# Nanobody substitutions at the surface of a plasmid stabilization protein

Target, a plasmid stabilization protein from Alphaproteobacteria: MKLALSRAAAAELDELLGYVGERNPSAAAHVEASLRQTFDRICRYPEAAERVEQRPAVRRVPLVRYPYVIYYELSPDTVTILRILHGARRQPWSAEGDEP

Starting binder, a nanobody of 119 residues: QVQLVESGGGLVQAGGSLRLSCAASGYTSSIYSMGWYRQAPGKERELVAGIIWFVGVTYYADSVKGRFTISRDNAKNTVYLQMNSLKPEDTAVYYCAAKLLRGLRQPYWGQGTQVTVSS

Predicted complex (target, then binder):
């Protein structure tokens, strides 16, 4: 499977790694490794992850060892990462509104 | 320290194509991402396209998706921007940016290359 990032997910990734790196510069490398592992798992098993109830085409998976959730969608040959959000934040596509 | 050298800018008629390249040199740590931004006179610098290096993942601004393609040569620490179906609205100075993992909020910038698309 090819892997792609939405512009929103790319910005969220930069913010996440910047936030971690400001507080603990060496931890940013560990987060990068966790992202690699998680993206690899998504590309190998793209249909295994839980679907988002109000947007069944969207799937969610936790980032390994960190409190973030990765939201993605599938096409026949591509996994597109839509959002990377802290697990304590309001989920996208909630009853209050959609923000994909 | 990281130095970025852009090339490939110029004047082209609408509907035409250009290929930009940006080579990174002088750094001692792994690049996290490289990409292209552009700035037209009187406007803010905006993202055009980027690559997250460790997974090879690309991303694009909506205004260029389907027309522009970013690619890389890992061995040379170089990114390319293939710009097709150019429009006058694409006229800007195009800047290469590189982010290292240990300074993600302080990207390195090239000096820029002018792209001018005439009608």
């Amino acid at each position: 499977m090819k892997l792609a990032l939405s512009r929103a997910a790319a910005a969220e990734l930069d913010e996440l790694l910047g936030y971690v790196g400001e507080r603990n510069p060496s931890a940013a490398a560990h987060v990068e490794a966790s992202l690699r592992q998680t993206f690899d798992r998504i590309c190998r098993y793209p249909e295994a992850a839980e679907r988002v109830e109000q947007r069944p085409a969207v799937r969610r998976v936790p980032l390994v060892r960190y409190p973030y959730v990765i939201y993605y969608e599938l096409s026949p040959d591509t996994v597109t990462i839509l959002r990377i959000l802290h697990g304590a934040r309001r989920q996208p596509w909630s009853a209050e509104g959609d923000e994909p | 320290q990281v130095q970025l050298v852009e090339s490939g800018g110029g004047l082209v008629q609408a509907g035409g194509s250009l290929r930009l390249s940006c080579a990174a040199s002088g750094y001692t740590s792994s690049i996290y991402s490289m990409g292209w931004y552009r700035q037209a006179p009187g406007k803010e610098r905006e993202l055009v396209a980027g690559i997250i290096w460790f997974v090879g993942v690309t991303y694009y601004a909506d205004s260029v998706k389907g027309r522009f393609t970013i690619s890389r040569d890992n061995a040379k620490n170089t990114v390319y921007l293939q710009m097709n179906s150019l429009k006058p609205e694409d006229t800007a100075v195009y800047y290469c940016a590189a982010k290292l993992l240990r300074g993600l909020r302080q990207p390195y910038w090239g000096q820029g290359t002018q792209v001018t698309v005439s009608s």

The site combined a short target strand, L3 to L5, with a helical surface where hydrophobic L13, L17, L35 and F39 lay among charged D14, E22, E32 and R36. The binder's CDR2 loop ran along the strand and reached the helices, CDR1 touched L13 and L17, and CDR3 supplied salt bridges. Residues are numbered sequentially along each chain, without an antibody numbering scheme.

All structures and outcomes were computed by modelling the interface, and none was confirmed by experiment. Each round altered the best design so far, called the baseline, and all substitutions were in the binder.

## Round 1: Y32I and Y59G

Two tyrosines were replaced: Y32 in CDR1, which rested on target L13 and L17, and Y59 in CDR2, which touched target L5 and A10. The pair was predicted to weaken binding greatly and was dropped. The variant could not be placed reliably on the target. Losing both rings probably reduced hydrophobic coverage, and glycine may also have loosened the CDR2 backbone.

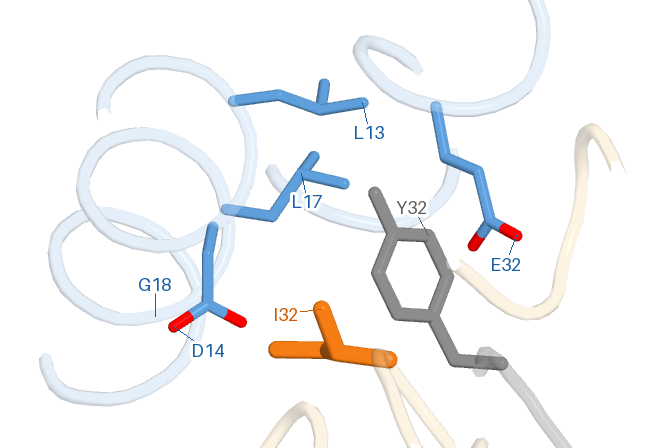
Y32I is shown with the old side chain in gray, the new one in orange, and target L13, D14, L17, G18 and E32 in blue. Here and below, any dashes link polar atoms that lie close in one sampled model; only those that persist from model to model count as bonds in the text.

## Round 2: Y32L and F54M

Leucine replaced Y32 over target L13 and L17. Methionine replaced F54 in CDR2, which lay against target E32, L35 and R36 and hydrogen-bonded to R36 through its backbone. Predicted binding weakened sharply, so the starting design remained the baseline. No dependable pose emerged. Since both replacements were hydrophobic, ring shape may have mattered at one or both positions.

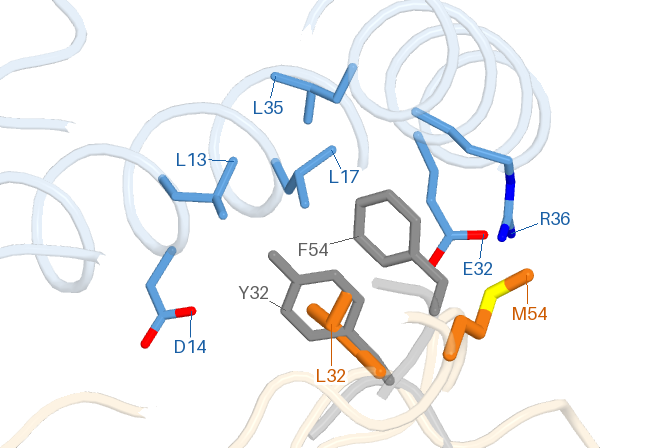
Y32L and F54M are overlaid on the earlier design's pose, beside target L13, L17, E32, L35 and R36.

## Round 3: F54I and Y59F

F54, beside target E32, L35 and R36, became isoleucine, while Y59, beside target L5 and A10, lost its hydroxyl. A large weakening of binding was predicted, and neither substitution was kept. The new contacts were uncertain. Exchanging a flat ring for a branched chain at 54 was the bigger chemical change and is the likelier cause, though it was not isolated.

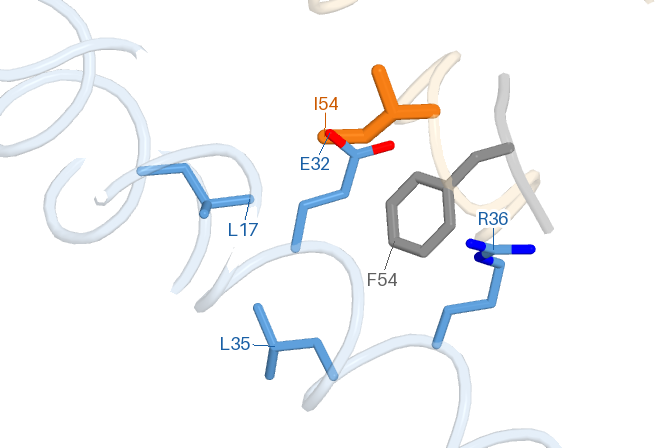
F54I is shown with target L17, E32, L35 and R36.

## Round 4: Y32E and F54L

Glutamate took the place of Y32 on target L13 and L17, and leucine that of F54 on target E32, L35 and R36. This combination was predicted to weaken binding severely and was discarded. Its position on the target was unresolved. Burying a carboxylate against leucines is generally costly, and nearby target D14 could have added repulsion to the loss of both rings.

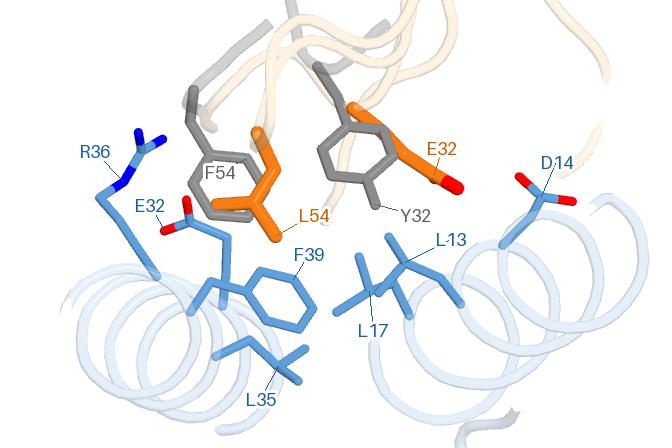
Y32E and F54L appear among target L13, D14, L17, E32, L35 and R36.

## Round 5: F54L and Y59D

Leucine again replaced the F54 ring at target E32, L35 and R36, this time with aspartate replacing Y59 at target L5 and A10. Modelled binding weakened, leaving the baseline as it was. There was no trustworthy pose to inspect, but both substitutions plausibly left less nonpolar surface to cover the target.

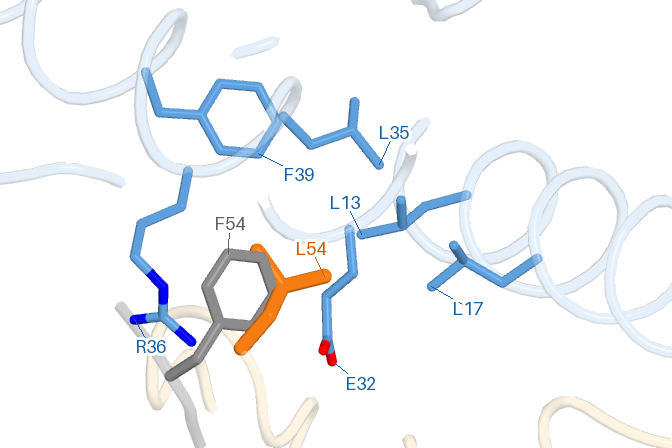
F54L is drawn with target L13, L17, E32, L35, R36 and F39.

## Round 6: V57P and Y59T

Both substitutions faced the target strand, where binder V57 touched L3, A4 and L5, and binder Y59 touched L5 and the helical A10. Predicted binding was about the same, and the pair was not adopted.

P57 touched only target L3, while T59 lay against target L5 and hydrogen-bonded to its backbone. Binder I52 also reached L5, and binder T58 gained a backbone hydrogen bond with L3. These additions may have offset the lost packing.

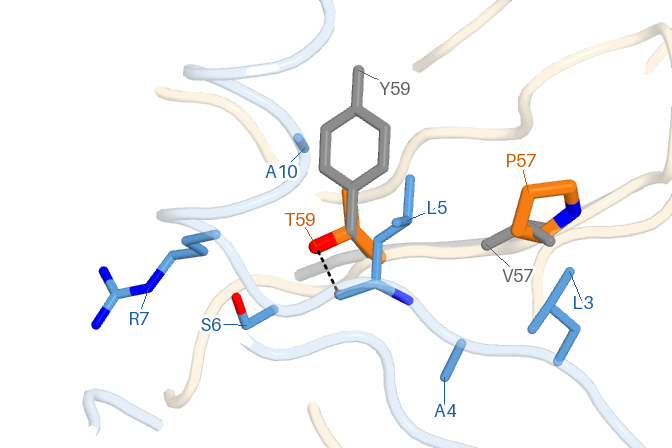
V57P and Y59T are shown along target L3 to R7 and A10.

## Round 7: Y32Q and F54S

Polar side chains replaced Y32, which covered target L13 and L17, and F54, which met target E32, L35 and R36. Together they were predicted to weaken binding and were set aside. New contacts could not be assigned with confidence. Glutamine and the small serine would be expected to shield the target's leucines less well than aromatic rings.

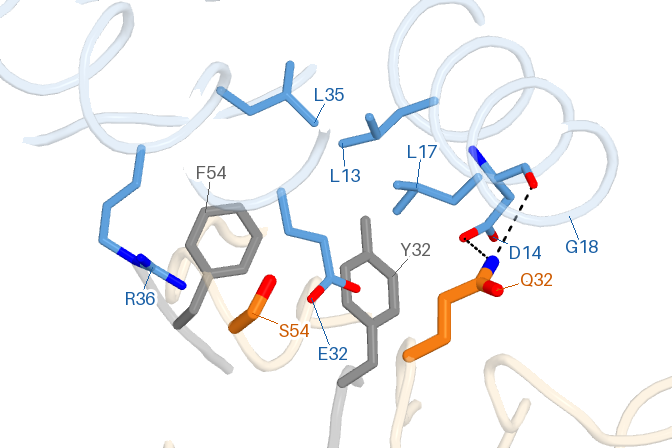
Y32Q and F54S appear with target L13, L17, E32, L35 and R36.

## Round 8: L101K

In CDR3, lysine replaced L101, which touched target A28, A29 and E32. This left predicted binding essentially unchanged, and the baseline kept leucine. K101 stayed against E32 and formed a salt bridge with it, but no longer touched the alanines. The backbone hydrogen bond from binder F54 to target R36 and the salt bridge from binder R105 to target E15 also disappeared, so gains and losses apparently balanced.

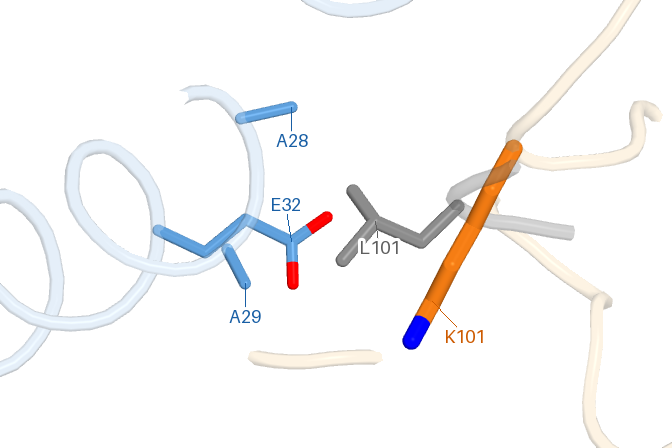
L101K is shown beside target A28, A29 and E32.

## Round 9: Y32H and K99T

Histidine replaced Y32 on target L13 and L17, and threonine replaced K99, the CDR3 residue that formed a salt bridge with target D14. The substitutions were predicted to weaken binding and were not retained. The modelled arrangement was unreliable. Threonine cannot supply the charge pairing with D14, and the smaller, more polar histidine ring may also have contributed.

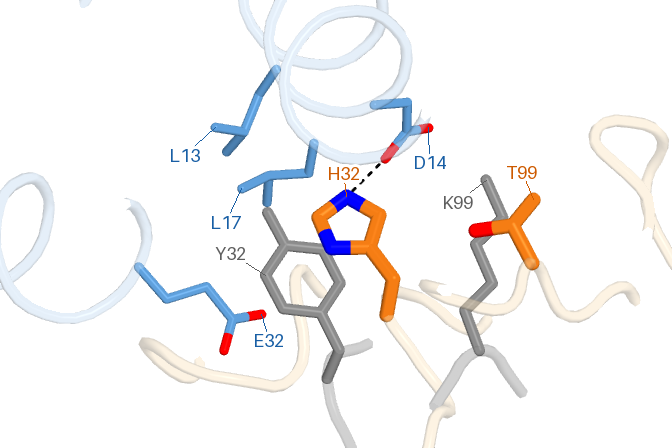
Y32H and K99T are drawn with target L13, D14, L17 and E32.

## Round 10: F54Y and R105K

F54, against target E32, L35 and R36, gained a hydroxyl. Lysine replaced R105 in CDR3, which formed salt bridges with target E15 and E22 and touched G18. Computed binding weakened greatly, and the baseline stood. With no credible pose, the cause remained open: the hydroxyl may have fitted poorly, or lysine may have lacked arginine's reach between the glutamates.

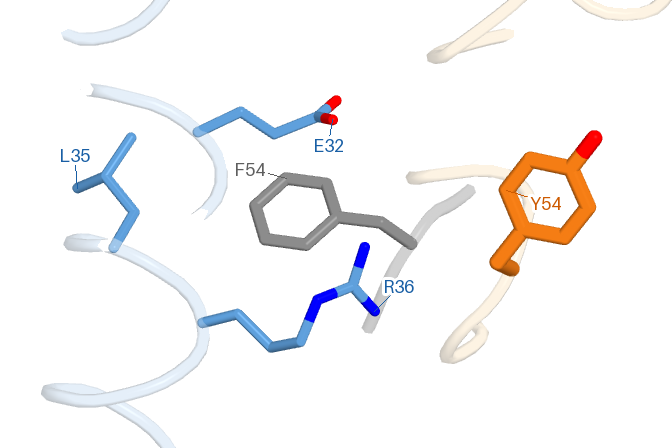
F54Y is superimposed on the earlier design's pose, next to target E32, L35 and R36.

## Round 11: F54E and V57F

Glutamate replaced F54 beside target E32, L35 and R36, and phenylalanine replaced V57 along target L3 to L5. The variant was rejected after a steep weakening of predicted binding. Its contacts could not be established. Glutamate may have been repelled by target E32, and a ring at 57 may have crowded the strand.

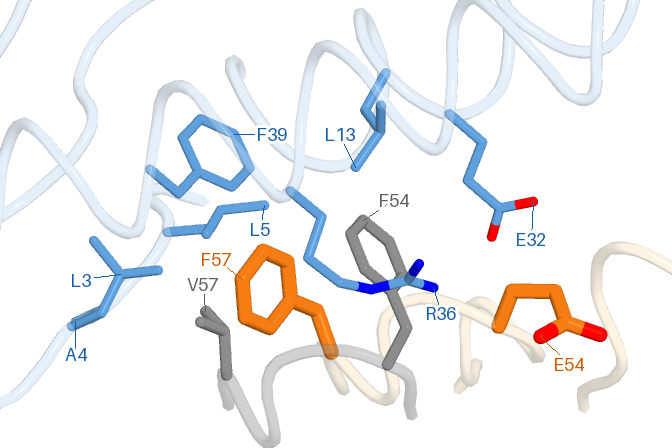
F54E and V57F appear with target L3, A4, L5, E32, R36 and F39.

## Round 12: V57Q and R105K

V57, which touched target L3 to L5, became glutamine, and R105, the partner of target E15 and E22, became lysine. These changes were predicted to weaken binding, so neither was carried forward. The pose was again uncertain. A longer, polar side chain may have suited the strand's leucines poorly, and lysine may have made less effective salt bridges.

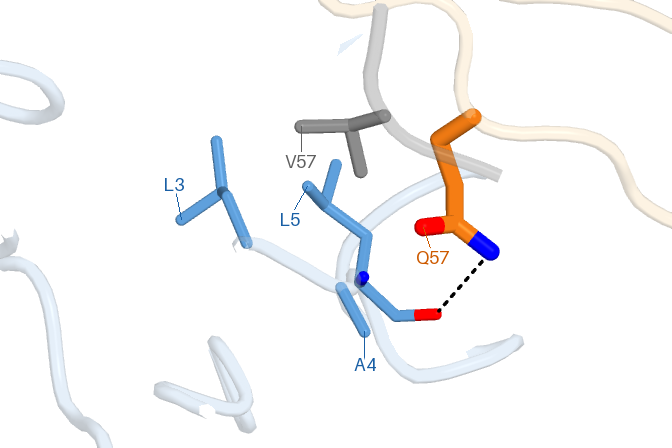
V57Q is shown against target L3, A4 and L5.

## Round 13: V55I and L101R

Isoleucine replaced V55 in CDR2, which touched target F39, and arginine replaced L101 at target A28, A29 and E32. The pair was predicted to strengthen binding and became the new baseline.

I55 reached target R36 as well as F39, while R101 lay against target E32 and formed a salt bridge with it. Lysine had made that bridge in round 8 without a net gain, so charge alone seems an incomplete explanation. The extra packing at 55, arginine's geometry or both may have helped.

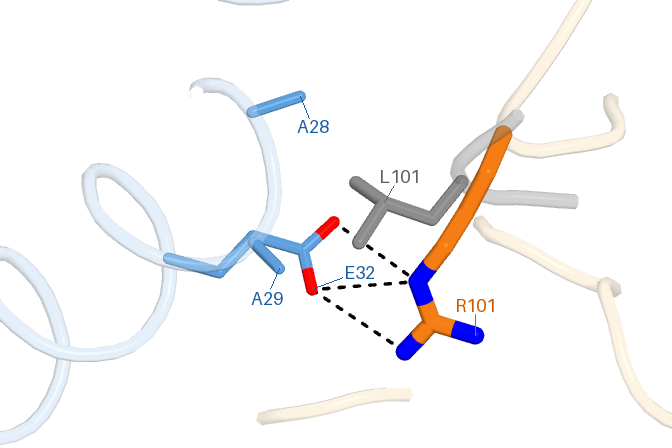
L101R is drawn beside target A28, A29 and E32.

## Round 14: V57I and Y59I

Isoleucines replaced V57, on target L3 to L5, and Y59, on target L5 and A10. Predicted binding hardly moved, and the round 13 baseline was kept. I57 touched target L3, L5 and F39, whereas I59 touched only L5. Binder T58 lost its backbone hydrogen bond with L5, and binder R101 its packing against target E32. The added hydrophobic contact with F39 may have compensated.

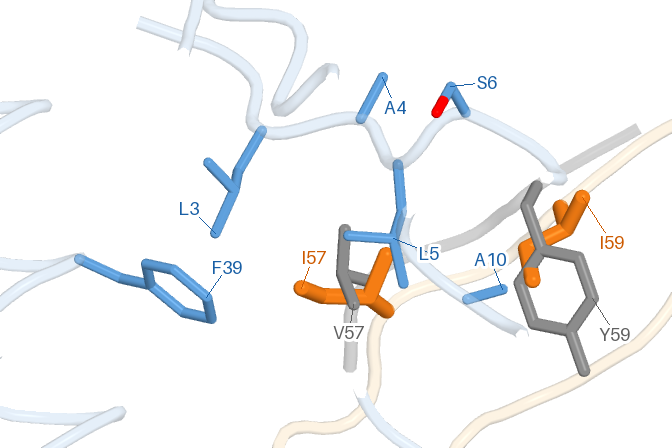
V57I and Y59I appear with target L3 to S6, A10 and F39.

## Round 15: V57A

V57, lying along target L3, A4 and L5, was trimmed to alanine. This single substitution was predicted to strengthen binding greatly and joined the baseline.

A57 still touched target L3 and L5, and binder T58 gained a backbone hydrogen bond with L3. Binder I55 now reached L3 too, and binder F54 reached target L17. The smaller side chain probably let CDR2 settle closer to the strand, improving its neighbors' fit.

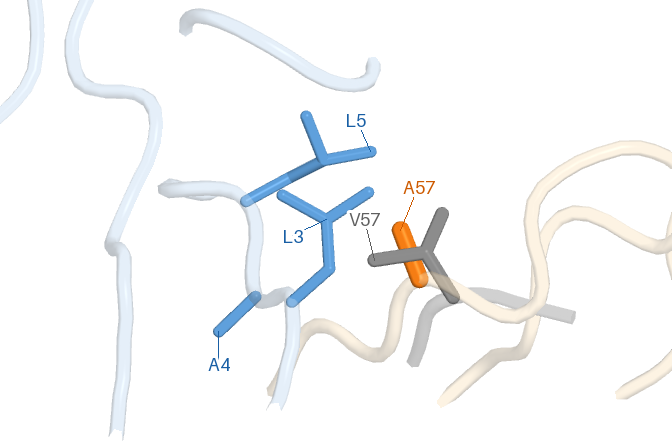
V57A is shown along target L3, A4 and L5.

## Round 16: I52V and G103N

Valine replaced I52 in CDR2, which touched target L5 and L13 in this baseline. Asparagine replaced G103 in CDR3, which had no consistent target contact. Modelled binding strengthened, and both substitutions were carried forward.

V52 kept only the L13 contact, N103 made no lasting contact, and binder L104 gained packing against target D14. These contacts did not clearly explain the gain, which could not be assigned to either substitution.

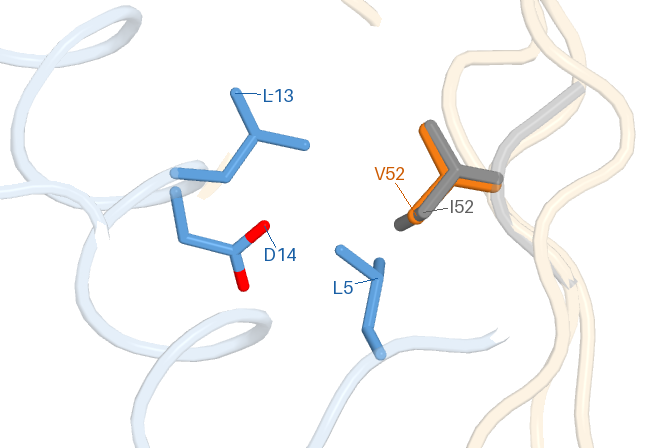
I52V is drawn with target L5, L13 and D14.

## Round 17: F54Y and L104N

Tyrosine replaced F54, now resting on target L17, E32 and L35, and asparagine replaced L104, which covered target D14 and L17. The pair was predicted to weaken binding sharply and was dropped. Y54 touched target E32 and R36, with a backbone hydrogen bond to R36, while N104 hydrogen-bonded to the backbone of D14. Neither touched a target leucine, suggesting that the polar bonds were a poor exchange for hydrophobic packing.

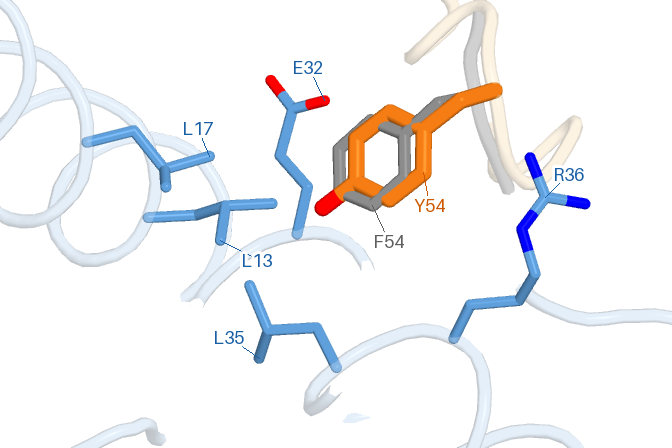
F54Y appears among target L13, L17, E32, L35 and R36.

## Round 18: Y32F and F54I

Y32, which by now hydrogen-bonded to target D14 and touched L17, became phenylalanine. F54, on target L17, E32 and L35, became isoleucine. A large weakening of binding was predicted, and the baseline held.

F32 touched target L13 and L17 but had no hydroxyl for D14. I54 retained only target E32, and binder L104 lost its contact with D14. Both the missing hydrogen bond and the reduced leucine coverage at 54 may have contributed.

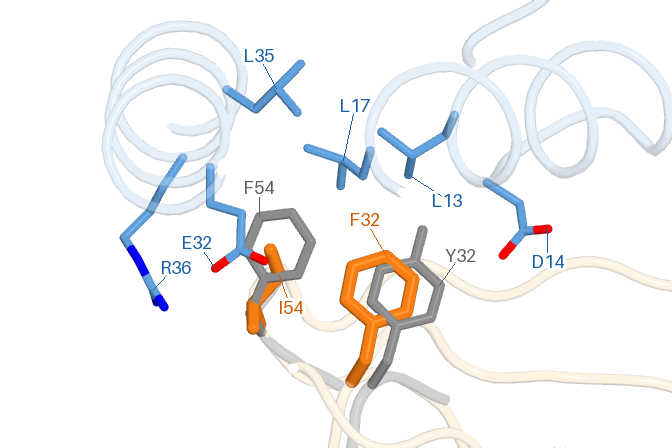
Y32F and F54I are shown with target L13, D14, L17, E32, L35 and R36.

## Round 19: Y32R and R101D

Arginine replaced Y32 at target D14 and L17, and aspartate replaced R101, the salt bridge partner of target E32. Predicted binding weakened, so neither was kept. Binder R32 touched L17 and took over the bridge to E32, but the D14 hydrogen bond was lost and binder D101 sat close to E32. Repulsion between these carboxylates, together with the lost bond, probably outweighed the new pairing.

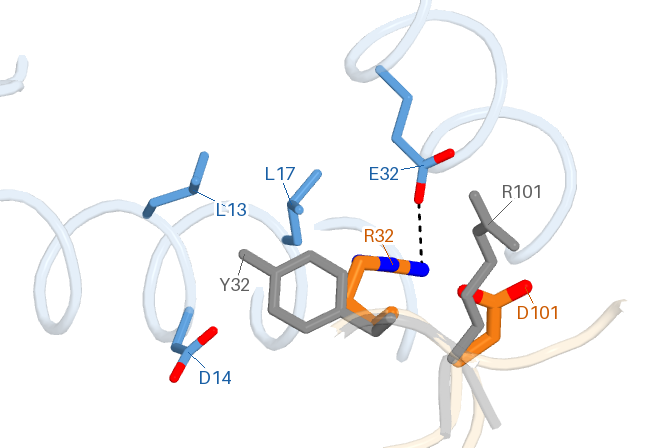
Y32R and R101D are drawn with target L13, D14, L17 and E32.

## The best design and what the target favors

The best design came from round 16 and carried I52V, V55I, V57A, L101R and G103N. Together these were predicted to strengthen binding greatly over the start.

Final sequence: QVQLVESGGGLVQAGGSLRLSCAASGYTSSIYSMGWYRQAPGKERELVAGIVWFIGATYYADSVKGRFTISRDNAKNTVYLQMNSLKPEDTAVYYCAAKLRRNLRQPYWGQGTQVTVSS

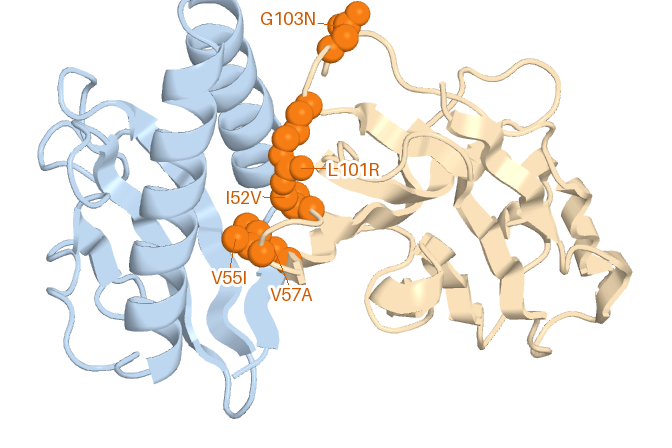
The whole final complex is shown with the target in pale blue, the binder in pale orange and the side chains that differ from the start as orange spheres.

Along the target strand, the predictions favored a close approach by CDR2, with the backbone of binder T58 bonded to target L3 and L5. Alanine at 57 gave the only gain traceable to a single substitution. Aliphatic side chains completed this region, with binder V52 on target L13 and binder I55 on target L3, R36 and F39. Binder Y59 covered L5 and A10, although threonine and isoleucine were tolerated there alongside changes at 57.

On the helices, the favored design kept phenylalanine at 54 against target L17, E32 and L35, with tyrosine at 32 and leucine at 104 both meeting target D14 and L17. Positive side chains matched the surrounding acids: binder K99, R101 and R105 paired with target D14, E32 and E22, respectively.

The predictions argued against replacing binder Y32 or F54, since every variant that did so fared worse, although each carried two substitutions. With the same caveat, they disfavored phenylalanine or glutamine at 57, a polar residue at 104, an acid at 101, and the loss of K99 or R105.